# Reading an Interface: A Nanobody on a DUF302 Domain

The target is a bacterial DUF302 domain-containing protein, and the binder is a nanobody, a single antibody domain that reaches its target mainly through three loops, CDR1 to CDR3. All structures and outcomes here are computed predictions; nothing has been measured in an assay. Residues are numbered sequentially along each chain, not by an antibody scheme.

Target: MRPEDCPRGPQKGTSLFYIVESSKSFYEACFDLDPVIQRLGFVILHTYDFSEILSRKGIGLDEECQVFEICNYRYAEKMLATDMQLSLTMPWRISIFTENGATKISLARPSTMLAELGENAELSRIASEIEAKMVMIVDETR

Starting design: QVQLVETGGGLVQPGGSLRLSCTASGFIFDENWMTWYRQAPGKQRELVAVITGDTKKTNYTDSVRGRFTISRDNTKNMVYLQMNSLKPEDTAVYYCNVYLSSSWGQGTQVTVSS

This is the structural model for those sequences.
Amino acid sequence: MRPEDCPRGPQKGTSLFYIVESSKSFYEACFDLDPVIQRLGFVILHTYDFSEILSRKGIGLDEECQVFEICNYRYAEKMLATDMQLSLTMPWRISIFTENGATKISLARPSTMLAELGENAELSRIASEIEAKMVMIVDETR
Amino acid sequence: QVQLVETGGGLVQPGGSLRLSCTASGFIFDENWMTWYRQAPGKQRELVAVITGDTKKTNYTDSVRGRFTISRDNTKNMVYLQMNSLKPEDTAVYYCNVYLSSSWGQGTQVTVSS
Repeated sequence: MRPEDCPRGPQKGTSLFYIVESSKSFYEACFDLDPVIQRLGFVILHTYDFSEILSRKGIGLDEECQVFEICNYRYAEKMLATDMQLSLTMPWRISIFTENGATKISLARPSTMLAELGENAELSRIASEIEAKMVMIVDETR
Repeated sequence: QVQLVETGGGLVQPGGSLRLSCTASGFIFDENWMTWYRQAPGKQRELVAVITGDTKKTNYTDSVRGRFTISRDNTKNMVYLQMNSLKPEDTAVYYCNVYLSSSWGQGTQVTVSS
């Protein structure tokens, strides 16, 4: 099968991730992301500049990578009230990185991360709501 | 708590230069991106420049690229903005900040007029 016979469309990540390409520069995307996160009801708890983190240890990374740990306190309260081991699935993460000259904006899907915890309709609903909002954050920042 | 003090503004003729300074405290300085913003009367505050914590990378808004240089001294918790070839449209109050902070200093006024 030839490569051009594969389906074409916006690159989404694996079932674990949602990944889109942006025409913005890495820094422009990083600065545009913050107000979108806040408008959709999330806060940024912490960020990681992995290019700088690795550089400080003498490890070169030719690409940019900024990871954002985000939280919605109502969703967090509901998840932890259900099962404290869900703390291992939080906070939720968005990553902006460069790859071959392109800026990518991505998220780790809560729905996939929670699939291993059995059938709980309320958790599935919460995970889907969080993921839908995270997709909106990524799409509005792109 | 984040505290930022900007200095170095003034009145300057078109084509002139100014160097702004910012003293920052209340956070781990060398682990954070530092920024300069400006706000002209009646306009929204806009990003001007950014520098990474390890000082190795910088970026600028297009209107100042090649004219302004951001730098920092991590031993003194200071960030600077060297502004050359100033134009009347650079007239604004200039603010430094740490990336993602909602706390602002008083800023420093830069006025470019003949």

In the model, the nanobody sits across helices and strands of the target. The binder's W33, in CDR1, packs on the target's F26, Y27, C30, F31, D49 and Q66, and hydrogen-bonds to D49. V50 and N59, in CDR2, join it at Y27, while T35 and the framework residue L47 touch F31. At one side, CDR3 places Y99 against C30, F31 and F68, and L100 against D34 and I44. The rest of CDR2 lies over a polar stretch of the target: G53 and D54 meet E52, K56 meets S55, and K57 forms a salt bridge with E64. Beyond them, the backbone of D30 hydrogen-bonds to the target's R56.

Each step below makes one substitution in the best design so far and compares the two.

## Step 1: W33L

W33L is likely a setback, and a large one. W33 lies in the middle of the interface, with its ring system against F26, Y27, C30 and F31 and a hydrogen bond to D49. The model offers no trustworthy placement for the leucine, so the new contacts are unknown. Leucine is greasy too, but it is smaller, has no aromatic ring and cannot make a side-chain hydrogen bond, which may be why it fails to replace tryptophan. W33 stays.

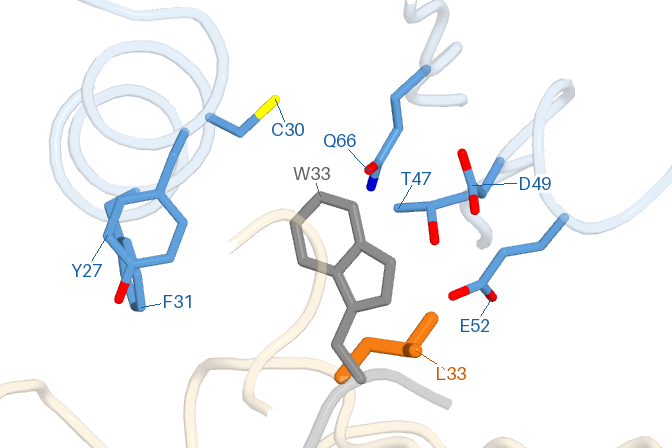
W33L, with the old side chain in gray, the new one in orange and target residues including Y27, C30, F31 and D49 in blue. Each close-up shows one of several predicted models, with close polar atoms joined by dashes; only those that persist from model to model count as bonds in the text.

## Step 2: L100M

Consider L100M, which tends to worsen predicted binding. L100, in CDR3, packs on the target's D34 and I44. Methionine is also hydrophobic, so loss of greasy character is a poor explanation. Its longer, unbranched chain may fill the space by I44 less well, though the methionine's position is not predicted with confidence and the contacts cannot settle the matter. L100 is kept.

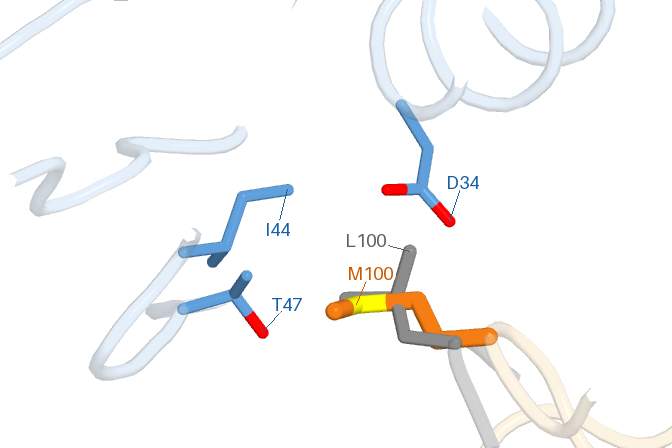
L100M beside the target's D34, I44 and T47.

## Step 3: D30K

Basically, D30K pushes predicted binding sharply downward. D30 is in CDR1, and its backbone, not its side chain, hydrogen-bonds to the target's R56. A lysine could in principle keep that bond, but it swaps a negative charge for a positive one close to a positively charged arginine. Repulsion is a plausible cause, though the model does not place the lysine reliably enough to show it. D30 remains.

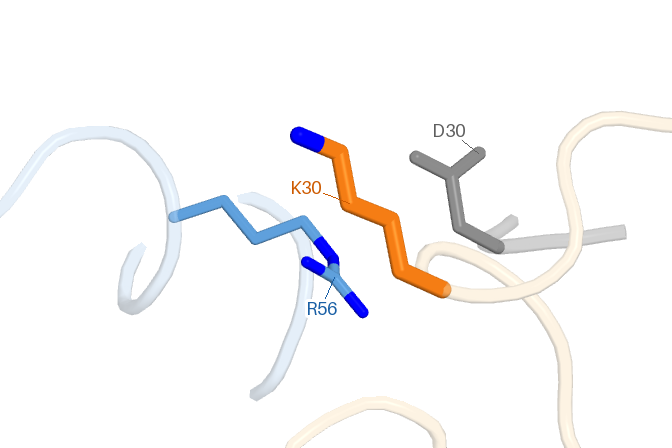
D30K near the target's R56.

## Step 4: T52Y

Carrying T52Y, the binder is probably much weaker than the best design so far. T52, in CDR2, only grazes the target's Y27, D49 and E52, so the substitution costs little existing contact. The likelier problem is what arrives: tyrosine is far bulkier than threonine and may not fit between the loop and the target. No dependable position for it emerges, so this remains an inference. T52 stays.

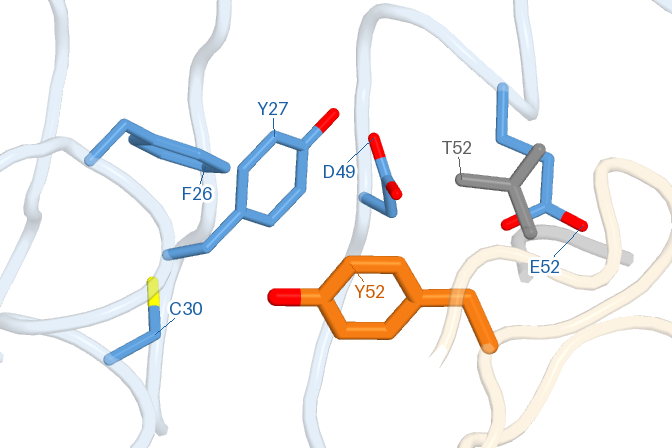
T52Y, with the target's F26, Y27, C30, D49 and E52 drawn.

## Step 5: D54Q

D54Q is likely an improvement. D54, in CDR2, has its backbone hydrogen-bonded to the target's E52 while its acidic side chain lies close to that same glutamate, two negative charges side by side. Glutamine keeps the backbone bond, and its side chain packs on R56 instead. Nearby, T52 and T55 gain hydrogen bonds to E52, while D30 loses its backbone bond to R56 and K56 its bond to S55. Relief from like-charge repulsion probably accounts for at least part of the gain. Q54 is carried forward.

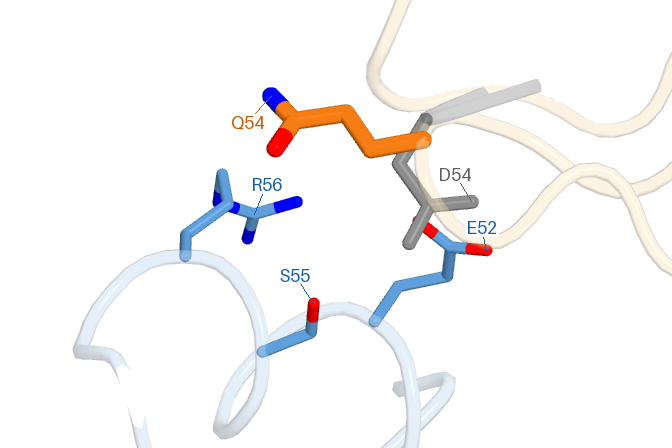
D54Q among the target's E52, S55 and R56.

## Step 6: L100N

Consider L100N, which tends to worsen predicted binding by a large margin. The leucine at this CDR3 position still packs on the target's D34 and I44. Asparagine is shorter and polar, a poor partner for the hydrophobic I44, and that mismatch may explain the loss. As with methionine at this position, the model gives no firm placement. L100 is kept again.

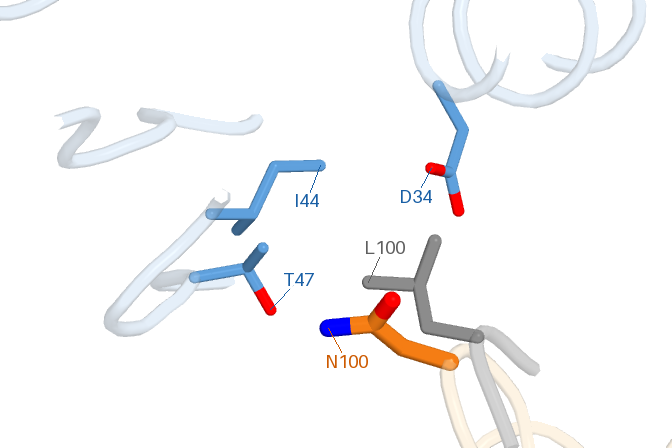
L100N near the target's D34, I44 and T47.

## Step 7: G53N

Basically, G53N pushes predicted binding steeply downward. G53 sits in CDR2, where its backbone hydrogen-bonds to the target's E52. Glycine has no side chain, so asparagine adds bulk at a point where the loop already runs close to the target. Crowding, or the loss of glycine's backbone freedom, could disturb that bond, but the asparagine cannot be located with confidence. G53 stays.

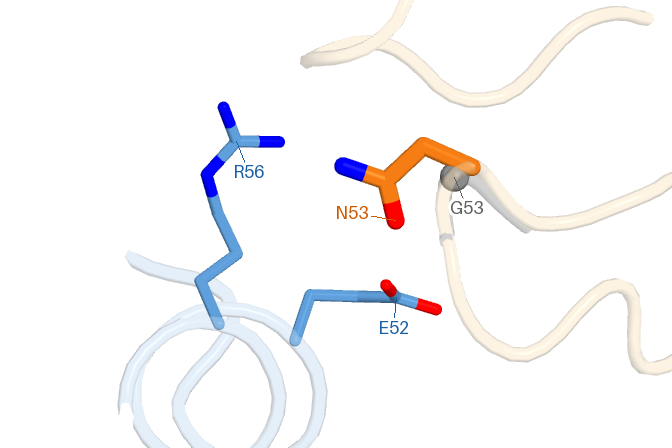
G53N beside the target's E52 and R56.

## Step 8: Y99L

Carrying Y99L, the binder is probably far weaker than the best design so far. Y99, in CDR3, does two jobs: its side chain hydrogen-bonds to the backbone of the target's C30, and it packs on C30 and F31. Leucine could offer some hydrophobic contact but has neither a hydroxyl group nor an aromatic ring. Losing both is a reasonable explanation, although no clear picture of the leucine is available. Y99 remains.

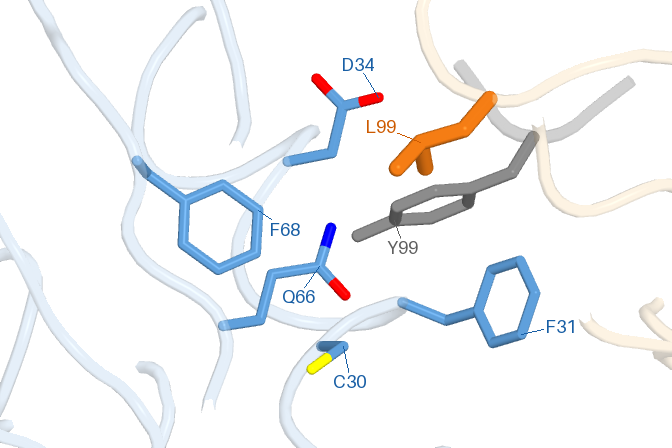
Y99L, with the target's C30, F31, D34, Q66 and F68 drawn.

## Step 9: E31Q

E31Q is likely a wash. E31, in CDR1, packs on the target's R56, and glutamine does the same. The two side chains are nearly identical in size, but glutamine is uncharged. A negative charge facing an arginine might be expected to help, yet the model shows no salt bridge here, which fits the small effect of removing it. With no gain to bank, E31 is retained.

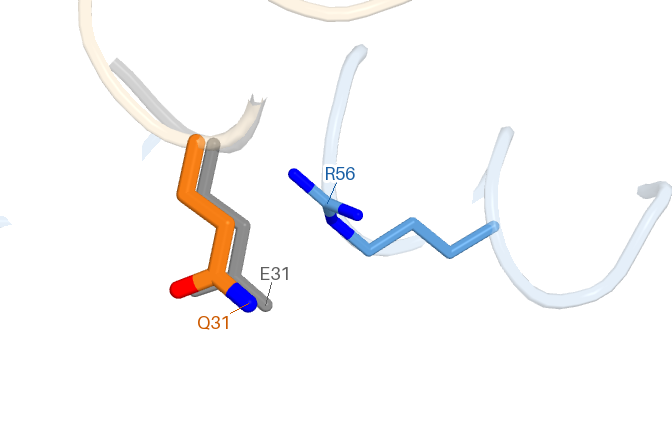
E31Q against the target's R56.

## Step 10: V50Y

Consider V50Y, which tends to worsen predicted binding. V50 begins CDR2 and packs on the target's Y27 and F31, close to the binder's own W33. Tyrosine would bring another aromatic ring to an aromatic patch, which sounds attractive, but it is much larger than valine. The compact side chain probably suits a space with little room to spare; the tyrosine itself has no reliable modelled position. V50 stays.

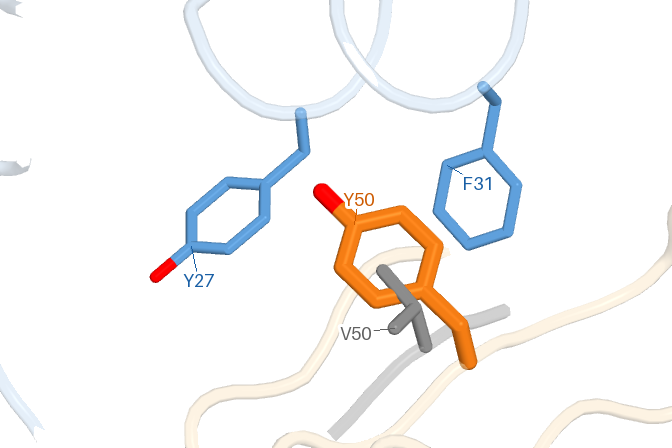
V50Y facing the target's Y27 and F31.

## Step 11: W33R

Basically, W33R pushes predicted binding sharply downward. This is the central CDR1 position again, where tryptophan packs on F26, Y27, C30 and F31 and hydrogen-bonds to D49. Arginine could be drawn to the negative charge of D49, but it gives up the broad aromatic surface, as leucine did. That shared loss is the simplest reading of both results, though here too the new side chain lacks a confident placement. W33 is kept.

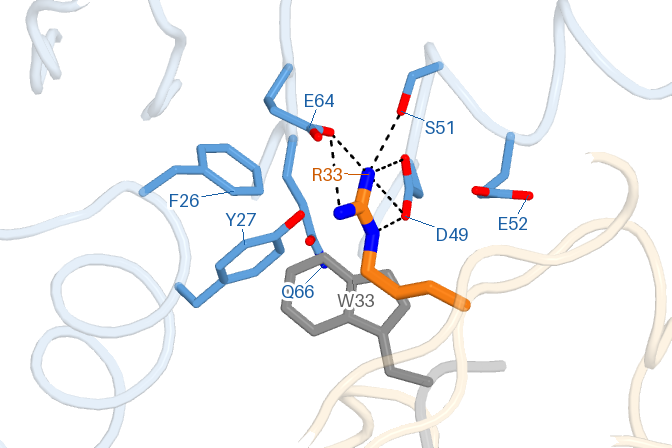
W33R, with target residues including F26, Y27, D49, E52 and E64 drawn.

## Step 12: T52R

Carrying T52R, the binder is probably stronger than the best design so far. In that design T52, in CDR2, packs on the target's Y27 and hydrogen-bonds to E52. Arginine still packs on Y27, adds a hydrogen bond to it, packs on E52 and forms salt bridges with D49 and E64. A positive charge among acidic target residues is the likely source of the gain. R52 is carried forward alongside Q54.

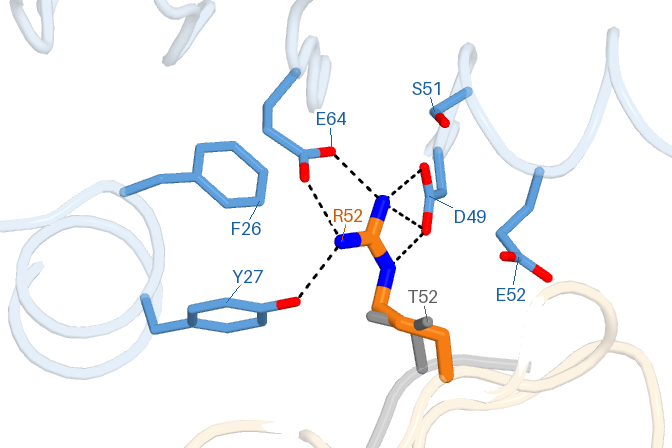
T52R among the target's Y27, D49, E52 and E64.

## Step 13: T55N

T55N is likely a setback. T55, in CDR2, holds the target's E52 twice, through its backbone and through its side chain, and packs on it as well. Asparagine keeps only the backbone bond. Q54 now packs on E52, but R52 no longer does. Asparagine is polar and can hydrogen-bond in general, so polarity alone is not enough; the lost side-chain bond is the probable cost. T55 stays.

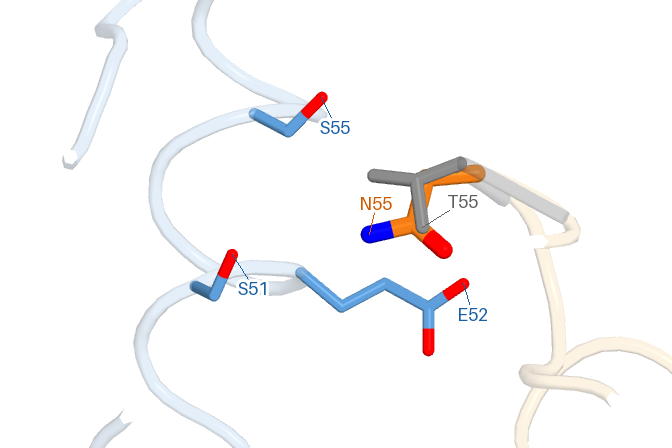
T55N near the target's S51, E52 and S55.

## Step 14: Q54F

Consider Q54F, which tends to improve predicted binding. Q54 packs on the target's R56 while its backbone holds E52. Phenylalanine keeps that backbone bond and packs on both S55 and R56. D30 regains its backbone bond to R56, while R52 loses its hydrogen bond to Y27 but keeps its salt bridges. The larger aromatic surface against R56 may explain the gain, and the position remains free of negative charge. F54 is carried forward with R52.

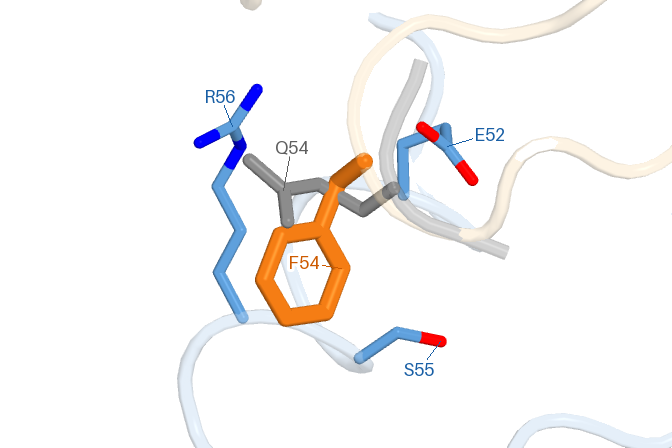
Q54F over the target's E52, S55 and R56.

## Step 15: T55L

Basically, T55L pushes predicted binding downward. Leucine packs on the target's S51, E52 and S55, a wider spread than threonine's, and its backbone still bonds to E52. What disappears is the side-chain hydrogen bond to E52, which asparagine also failed to keep. G53 loses its backbone bond to E52 as well, and R52 trades its packing on E52 for a hydrogen bond to Y27. Extra greasy contact with polar residues seems not to compensate. T55 is retained.

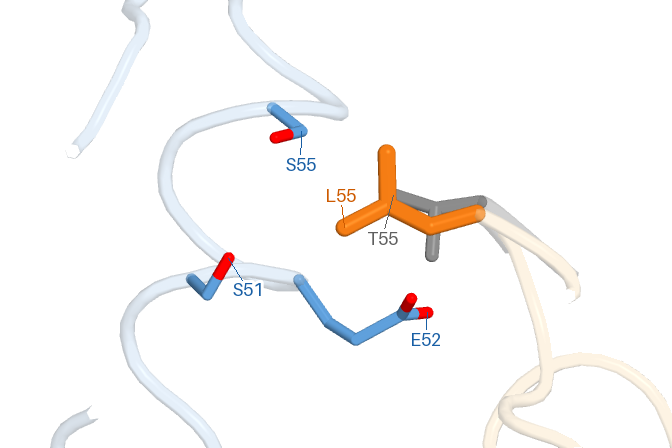
T55L beside the target's S51, E52 and S55.

## Step 16: R52K

Carrying R52K, the binder is probably no different from the best design so far. R52 forms salt bridges with the target's D49 and E64 and packs on E52. Lysine preserves both salt bridges and the packing, and also touches Y27. Since both side chains are long and positively charged, the similar outcome suggests that charge matters more here than the exact group carrying it. R52 stays.

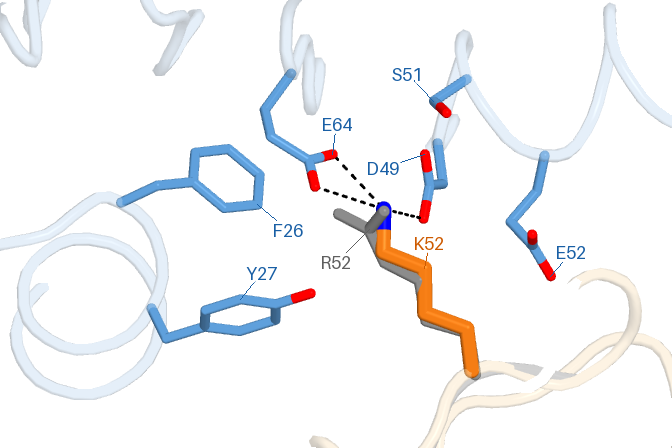
R52K among the target's Y27, D49, E52 and E64.

## The final design

The best design overall carries T52R and D54F relative to the start, the second reached by way of glutamine. It is predicted to bind far better than the starting design.

Final design: QVQLVETGGGLVQPGGSLRLSCTASGFIFDENWMTWYRQAPGKQRELVAVIRGFTKKTNYTDSVRGRFTISRDNTKNMVYLQMNSLKPEDTAVYYCNVYLSSSWGQGTQVTVSS

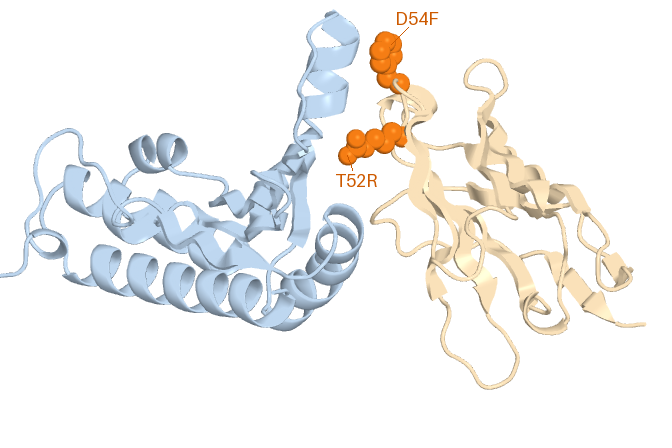
The whole final complex, with the target in pale blue, the binder in pale orange and the side chains that differ from the start as orange spheres.

## What this target wants from a binder

The predictions favor an aromatic and hydrophobic core with a positively charged, carefully shaped CDR2 beside it. At the core, position 33 wants tryptophan against F26, Y27, C30 and F31; neither leucine nor arginine replaces it. Position 99 favors tyrosine, which combines a ring with a hydrogen bond to the backbone of C30. Position 100 favors leucine beside I44, and even methionine falls short. Position 50 favors compact valine over tyrosine.

In CDR2, position 52 favors a long, positive side chain that can reach D49 and E64, with arginine and lysine about equal. Tyrosine fares badly there, though it was tried before position 54 changed. Position 54 should avoid a negative charge near E52; glutamine is better than aspartate, and phenylalanine, packed on S55 and R56, is better still. Position 55 favors threonine, whose side chain and backbone both hold E52. Position 53 favors glycine over asparagine.

Near R56, lysine at position 30 is best avoided, while position 31 tolerates either glutamate or glutamine. The broader lesson is to match charge to the target's acidic residues, keep bulk out of tight places, and judge a new contact by what it displaces. Where a substituted side chain could not be placed confidently, the preference is better supported than the reason given for it.